A nanobody against a BrnT family toxin

Our target is a BrnT family toxin from Alphaproteobacteria: MDLEYDEEKRQRTLRERGLNFSDATKVFDSLEIELVDDRFDYGEVRIISFGQIDDRPVAIVWTPRGTHRRRIISMRYVHEREIEARKRALD

We start from this nanobody: QVQLVESGGGSVQAGGSLRLSCAASGRTVSIFLSAWFRQAPGKERENVAVIRAGDGKTYYAESVKGRFTISRDNAKNTVYLQMNSLKPEDTAVYYCAAFPSIVIVRGGNKPGDYWGQGTQVTVSS

Structure prediction before any mutation:
Amino acid sequence: MDLEYDEEKRQRTLRERGLNFSDATKVFDSLEIELVDDRFDYGEVRIISFGQIDDRPVAIVWTPRGTHRRRIISMRYVHEREIEARKRALD
Amino acid sequence: QVQLVESGGGSVQAGGSLRLSCAASGRTVSIFLSAWFRQAPGKERENVAVIRAGDGKTYYAESVKGRFTISRDNAKNTVYLQMNSLKPEDTAVYYCAAFPSIVIVRGGNKPGDYWGQGTQVTVSS
């Protein structure tokens, strides 16, 4: 899995949230739920993936750049409650 | 479980038009978000058009807005990209892709997204 991202945004996110875009593969390897983010006209496919880094839930917004290449747009810690709520809304 | 096959690529002069087709098999294409991507030599693959699962709302990259139109024919299980007013910078391999609207990982299995093999579009001056 190849990752790409805006380097300035990676550094800002690391500084402000303690999350490094280069650790996105940990979230993808622990994927629990993934959904297409079509809330807005982004002009591109946007996907939200939920998984974990060091047993803490994390959400990643990303866009595909090929079969094995992903552009990381944002990362944030989330509460387990958010993941559970999204699972229930699908039942 | 879904196979995507592109067709309709070729060579055309600037200002011309082409229509790409993406035939889906295995599953009904309307349950996926469908998209067209393109990749020019030496550049990253970029999304150019999107059609939503279900209601079919469409979105476009700024570089193609007003010139390209994505559409879906559910009876033929096919997604189209109508490309008008083509420019040399539109030269690329075009890929169709389908993404499940939502995935819940069960038992460690991760259902994937689906990509076609690509079709070449060449626009000459």

Every structure and binding effect here is inferred by computation rather than observed. Numbering runs sequentially along each chain, with no antibody scheme.

The site centres on a target strand. The nanobody's CDR3 loop lies alongside it, with Ser101, Val103 and Val105 pairing backbone to backbone with target Val36, Glu34 and Glu32, while Ile102 and Ile104 cover target Ile33 and the helix residue Leu90. Binder Leu33 and Phe99 meet a hydrophobic patch around target Val45, and CDR2 reaches the acidic loop around target Asp38. Each variant builds on the best so far, our working design.

The Val103Asn and Lys110Leu variant is predicted to be a far worse binder than the starting design. Originally, Val103 pairs with the target strand, and Lys110 lies against target Leu31 and hydrogen-bonds to the backbone of target Phe28. The variant cannot be placed reliably, and either mutation could be responsible.

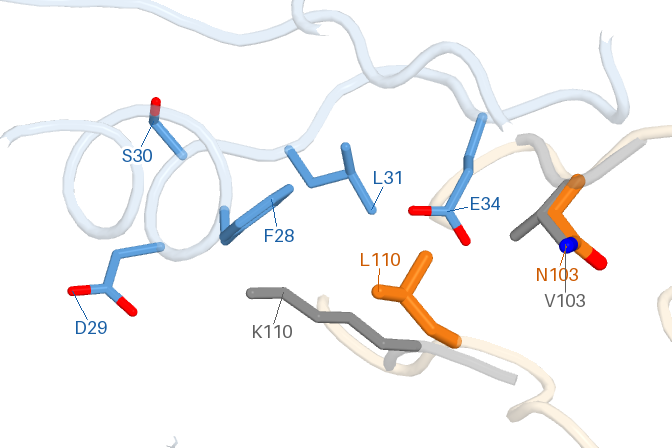
Val103Asn and Lys110Leu near target Phe28, Leu31 and Glu34, with old side chains gray, new ones orange and target residues blue. In every panel, a dashed line is a polar contact in that particular model; the text goes by what most predictions agree on, which may be fewer bonds.

Next comes Ala35Ser with Arg52Asn, whose computed binding is far weaker. Ala35 only grazes target Val45, while Arg52 hydrogen-bonds to the backbone of target Asp38. Asparagine may be too short for that, though no dependable structure confirms it.

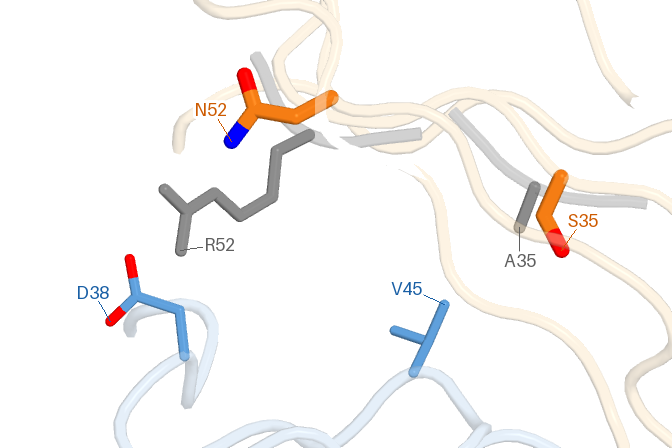
Ala35Ser and Arg52Asn with target Val45 and Asp38.

The Ile102Met and Lys110Met variant is expected to engage the target far less strongly. Branched Ile102 sits among target Ile33, Leu35 and Leu90. Flexible methionine might fit less snugly, but position 110 also loses its charge, and the new contacts are uncertain.

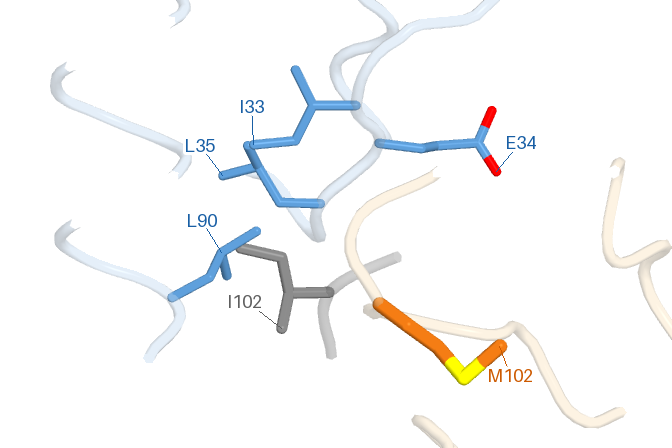
Ile102Met among target Ile33, Leu35 and Leu90.

With Phe32Tyr, in CDR1, the modelled complex holds far less tightly. Phe32 has no consistent target contact and the variant has no trustworthy placement, so contacts don't explain the cost of this hydroxyl.

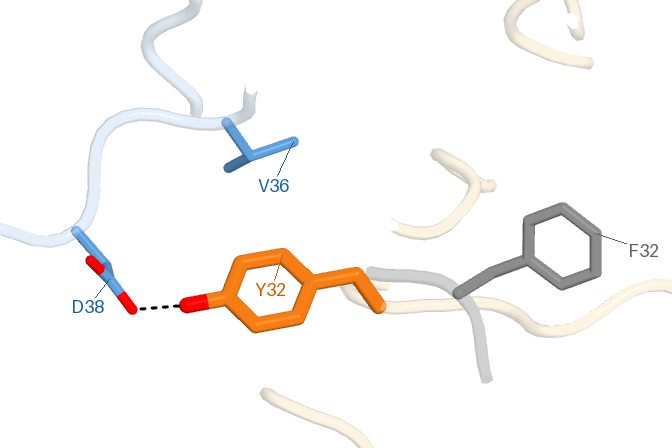
Phe32Tyr near target Val36 and Asp38.

Leu33Phe with Lys110Tyr gives a worse predicted binder. Leu33 rests on target Val36 and Val45, where a ring might be crowded. With both positions turning aromatic and the geometry unresolved, that remains a guess.

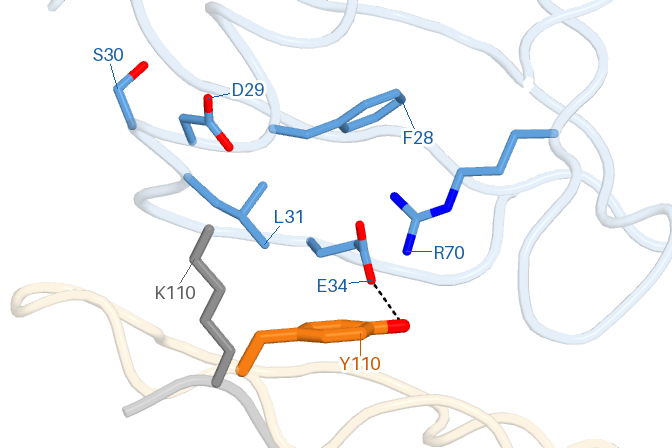
Lys110Tyr near target Phe28, Leu31 and Arg70.

For Val105Ile with Lys110Leu, computed binding is much weaker. Val105 touches target Leu31 and Glu32, and where the larger isoleucine settles is unclear. Every variant replacing Lys110 has lost ground, although always alongside another mutation.

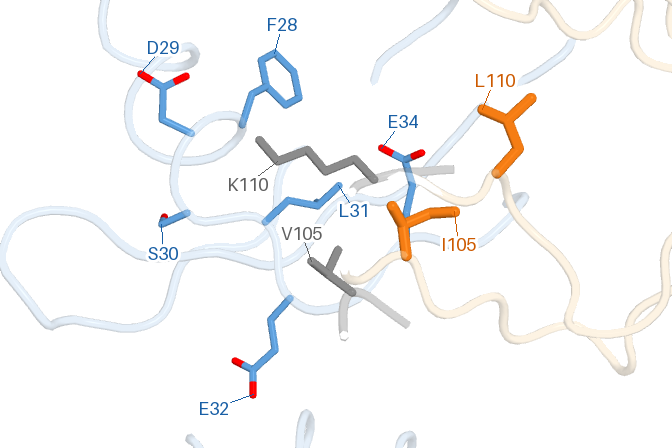
Val105Ile and Lys110Leu with target Phe28, Leu31 and Glu32.

The Gly112Ile variant is predicted to engage the target less strongly. This CDR3 glycine makes no lasting contact, and no clear binding mode emerges for isoleucine. Perhaps the loop, as it stands, needs glycine's backbone freedom.

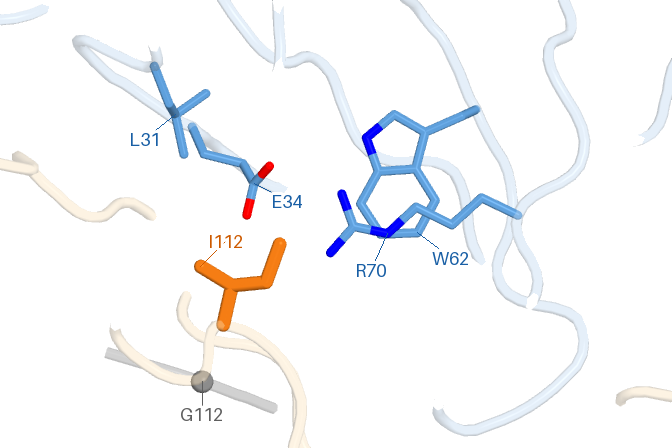
Gly112Ile near target Leu31, Glu34, Trp62 and Arg70.

With Arg52Asn and Ile102Lys, the complex is expected to hold less tightly. We shorten the side chain that reaches target Asp38 and put a charge where isoleucine meets hydrophobic target residues. Either could hurt, but the new arrangement is too uncertain to tell.

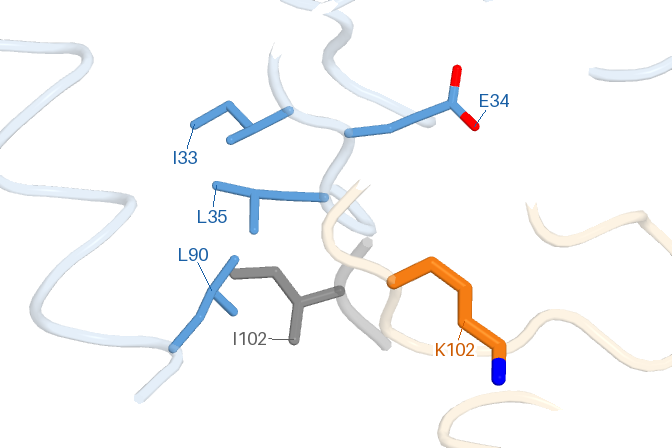
Ile102Lys beside target Ile33, Leu35 and Leu90.

The Ser101Lys variant is a better predicted binder. It keeps the backbone hydrogen bond to target Val36 and adds a salt bridge to target Asp38, although binder Tyr59 leaves target Phe40. A long, positive side chain plausibly suits this acidic loop. This becomes our working design.

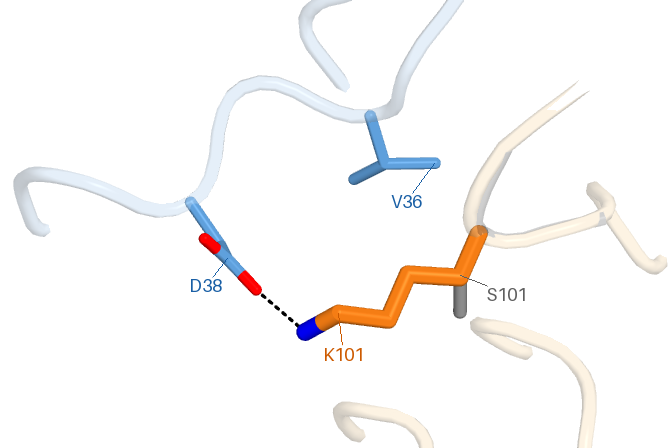
Ser101Lys with target Val36 and Asp38.

Now take Val105Pro with Asn109Asp, whose computed binding is stronger than the working design's. Proline still touches target Leu31 and Glu32 but, lacking an amide hydrogen, gives up the backbone bond. Position 109 has no stable contact before or after, while binder Asp113 no longer sits near the like-charged target Glu34. A stiffer loop or eased repulsion could explain the gain, and both mutations go forward.

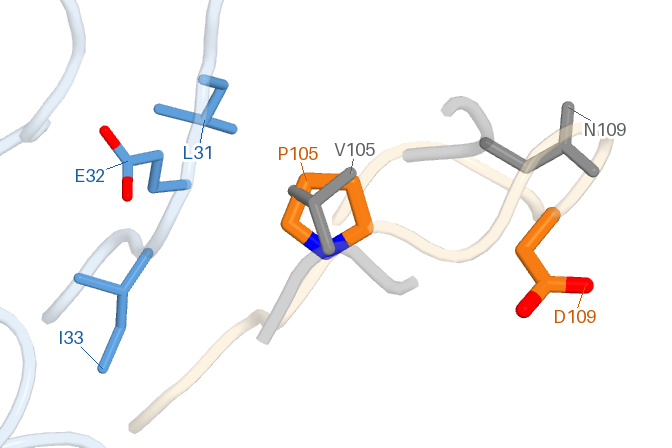
Val105Pro and Asn109Asp with target Leu31, Glu32 and Ile33.

The Ile104Leu and Pro105Val variant engages the target less strongly in the prediction. Valine recovers its backbone bond to target Glu32, while leucine keeps target Leu90 but trades Ile33 for Lys87. Binder Trp115 also loses target Pro64. The restored bond apparently cannot offset the other changes, so Ile104 and Pro105 stay.

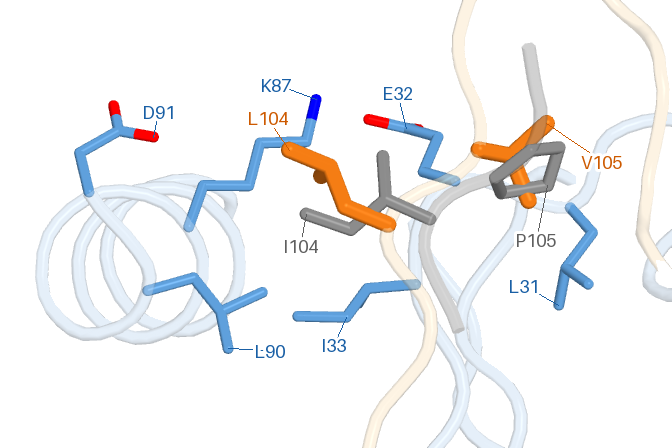
Ile104Leu and Pro105Val with target Glu32, Ile33, Lys87 and Leu90.

With Ala35Arg and Lys101Gln, the modelled complex is far less tight. Arginine brings bulk and charge beside target Val45, and neutral glutamine cannot form a salt bridge with target Asp38. Both are plausible causes, with no credible structure to separate them.

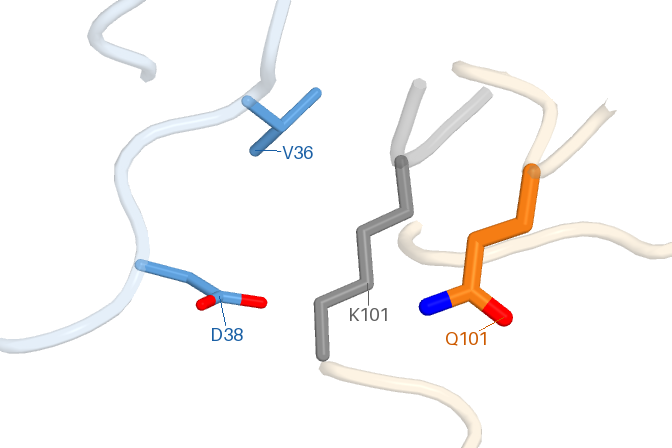
Lys101Gln near target Val36 and Asp38, overlaid on the earlier design's pose.

Gly112Ile, now in the loop carrying Lys101, Pro105 and Asp109, gives a far worse predicted binder. Again glycine has no regular contact to lose and the variant's placement is doubtful, so loop shape is our suspect.

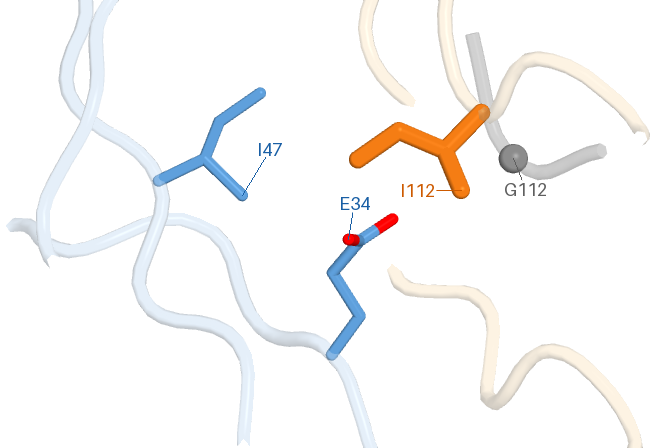
Gly112Ile near target Glu34 and Ile47.

We also revisit Phe32Tyr, and its computed binding is far weaker than the working design's. Unlike phenylalanine, tyrosine settles against target Val36 and hydrogen-bonds to target Asp38. However, binder Arg52 loses its bond to that aspartate's backbone, and binder Ile104 leaves target Ile33 and Leu90. The local gain seems to come at a greater cost elsewhere.

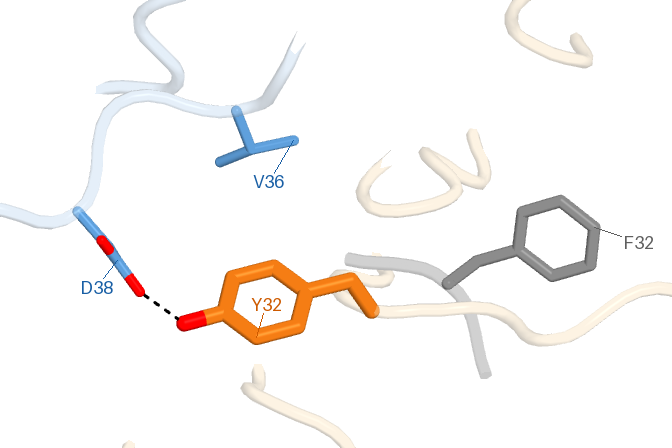
Phe32Tyr with target Val36 and Asp38.

The Pro100Phe and Gly112Ile variant is predicted to engage the target more strongly. Ile112 now lies against target Glu34, Leu35, Val36 and Ile47, a largely hydrophobic surface that glycine left unused. Phe100, like the proline, merely brushes target Val36. Binder Phe32 gains contact with target Val36 and Asp38, while binder Arg52 loses its hydrogen bond. Since Gly112Ile alone does harm, replacing the rigid proline may let the loop accommodate isoleucine, though Pro100Phe is untested alone. We keep both.

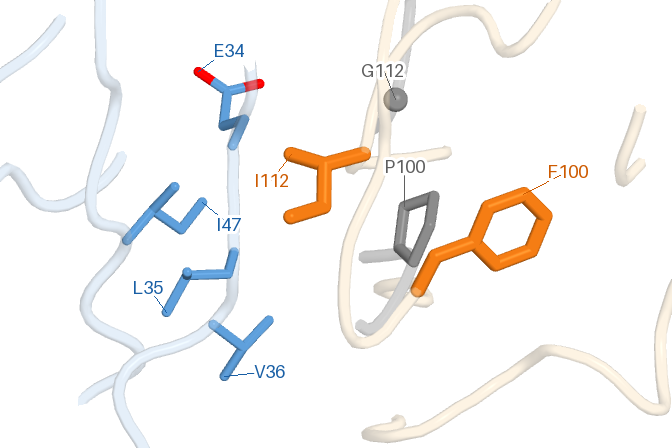
Pro100Phe and Gly112Ile with target Glu34, Leu35, Val36 and Ile47.

With Leu33Met and Phe99Leu, the complex is expected to hold far less tightly. Leu33 covers target Val36 and Val45, and Phe99 spans target Val45, Ile47 and Pro64. A floppier chain and a smaller one may fill this patch poorly, but their contacts cannot be established.

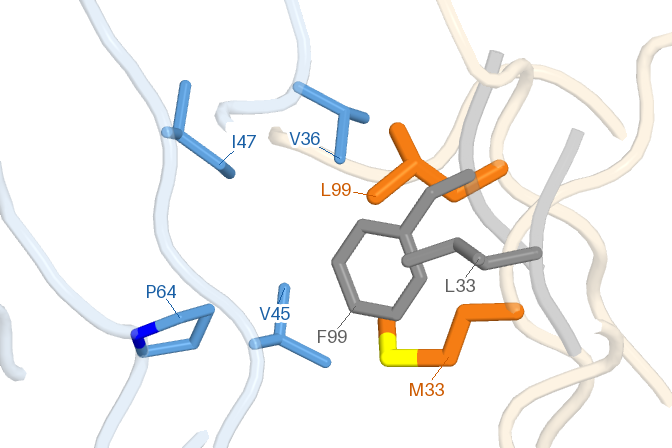
Leu33Met and Phe99Leu with target Val36, Val45, Ile47 and Pro64.

The Tyr59Gln variant is predicted to bind about as well as the working design. Tyrosine leans on target Asp41, Gly43 and Glu44, whereas glutamine hydrogen-bonds to the backbone of target Phe40 and Gly43. Binder Leu33, Val50 and Arg52 also gather around that phenylalanine. It looks like an even trade, and Tyr59 stays.

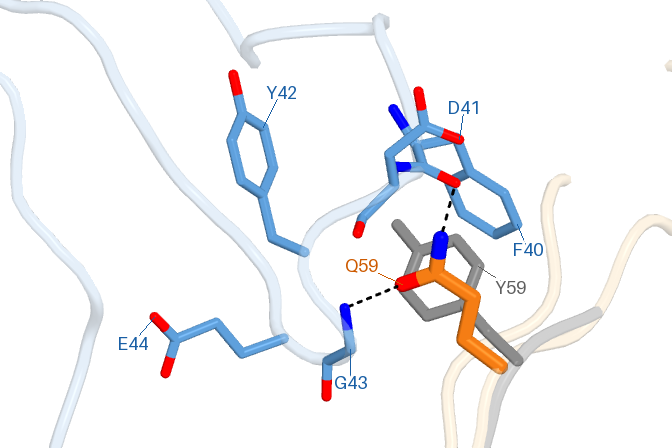
Tyr59Gln along the target loop from Phe40 to Glu44.

The best design overall carries Pro100Phe, Ser101Lys, Val105Pro, Asn109Asp and Gly112Ile, all in CDR3: QVQLVESGGGSVQAGGSLRLSCAASGRTVSIFLSAWFRQAPGKERENVAVIRAGDGKTYYAESVKGRFTISRDNAKNTVYLQMNSLKPEDTAVYYCAAFFKIVIPRGGDKPIDYWGQGTQVTVSS

It is predicted to bind far better than the start, with moderate confidence in the modelled interface.

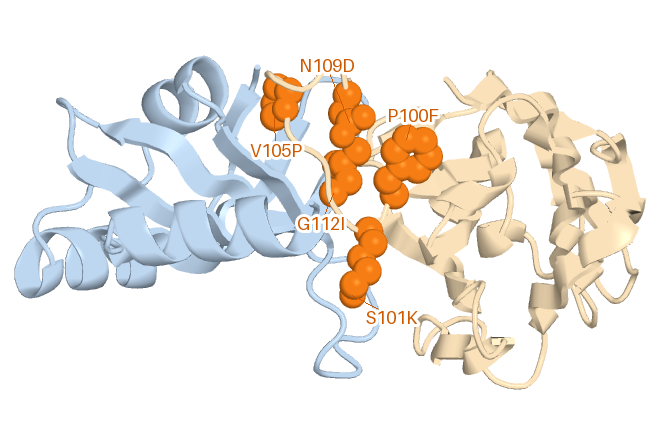
The whole final complex, with the target pale blue, the binder pale orange and side chains that differ from the start as orange spheres.

So what does this target want? The predictions favor a CDR3 whose backbone pairs with target Glu34 and Val36, with a positive side chain at binder position 101 for target Asp38 and branched hydrophobic ones at 102 and 104 for target Ile33 and Leu90. In the binder, they favor Pro105 together with Asp109, and Ile112 when Phe100 accompanies it. Binder Leu33 and Phe99 cover the patch around target Val45, framework Glu44 forms a salt bridge with target Arg69, and binder position 59 accepts tyrosine or glutamine.

The predictions argue against tyrosine at binder position 32 and against introducing Ile112 alone. More tentatively, because the mutations come in pairs, they discourage enlarging the binder's Ala35, replacing its Arg52, Val103 or Lys110, or reshaping the hydrophobic side chains that already fit.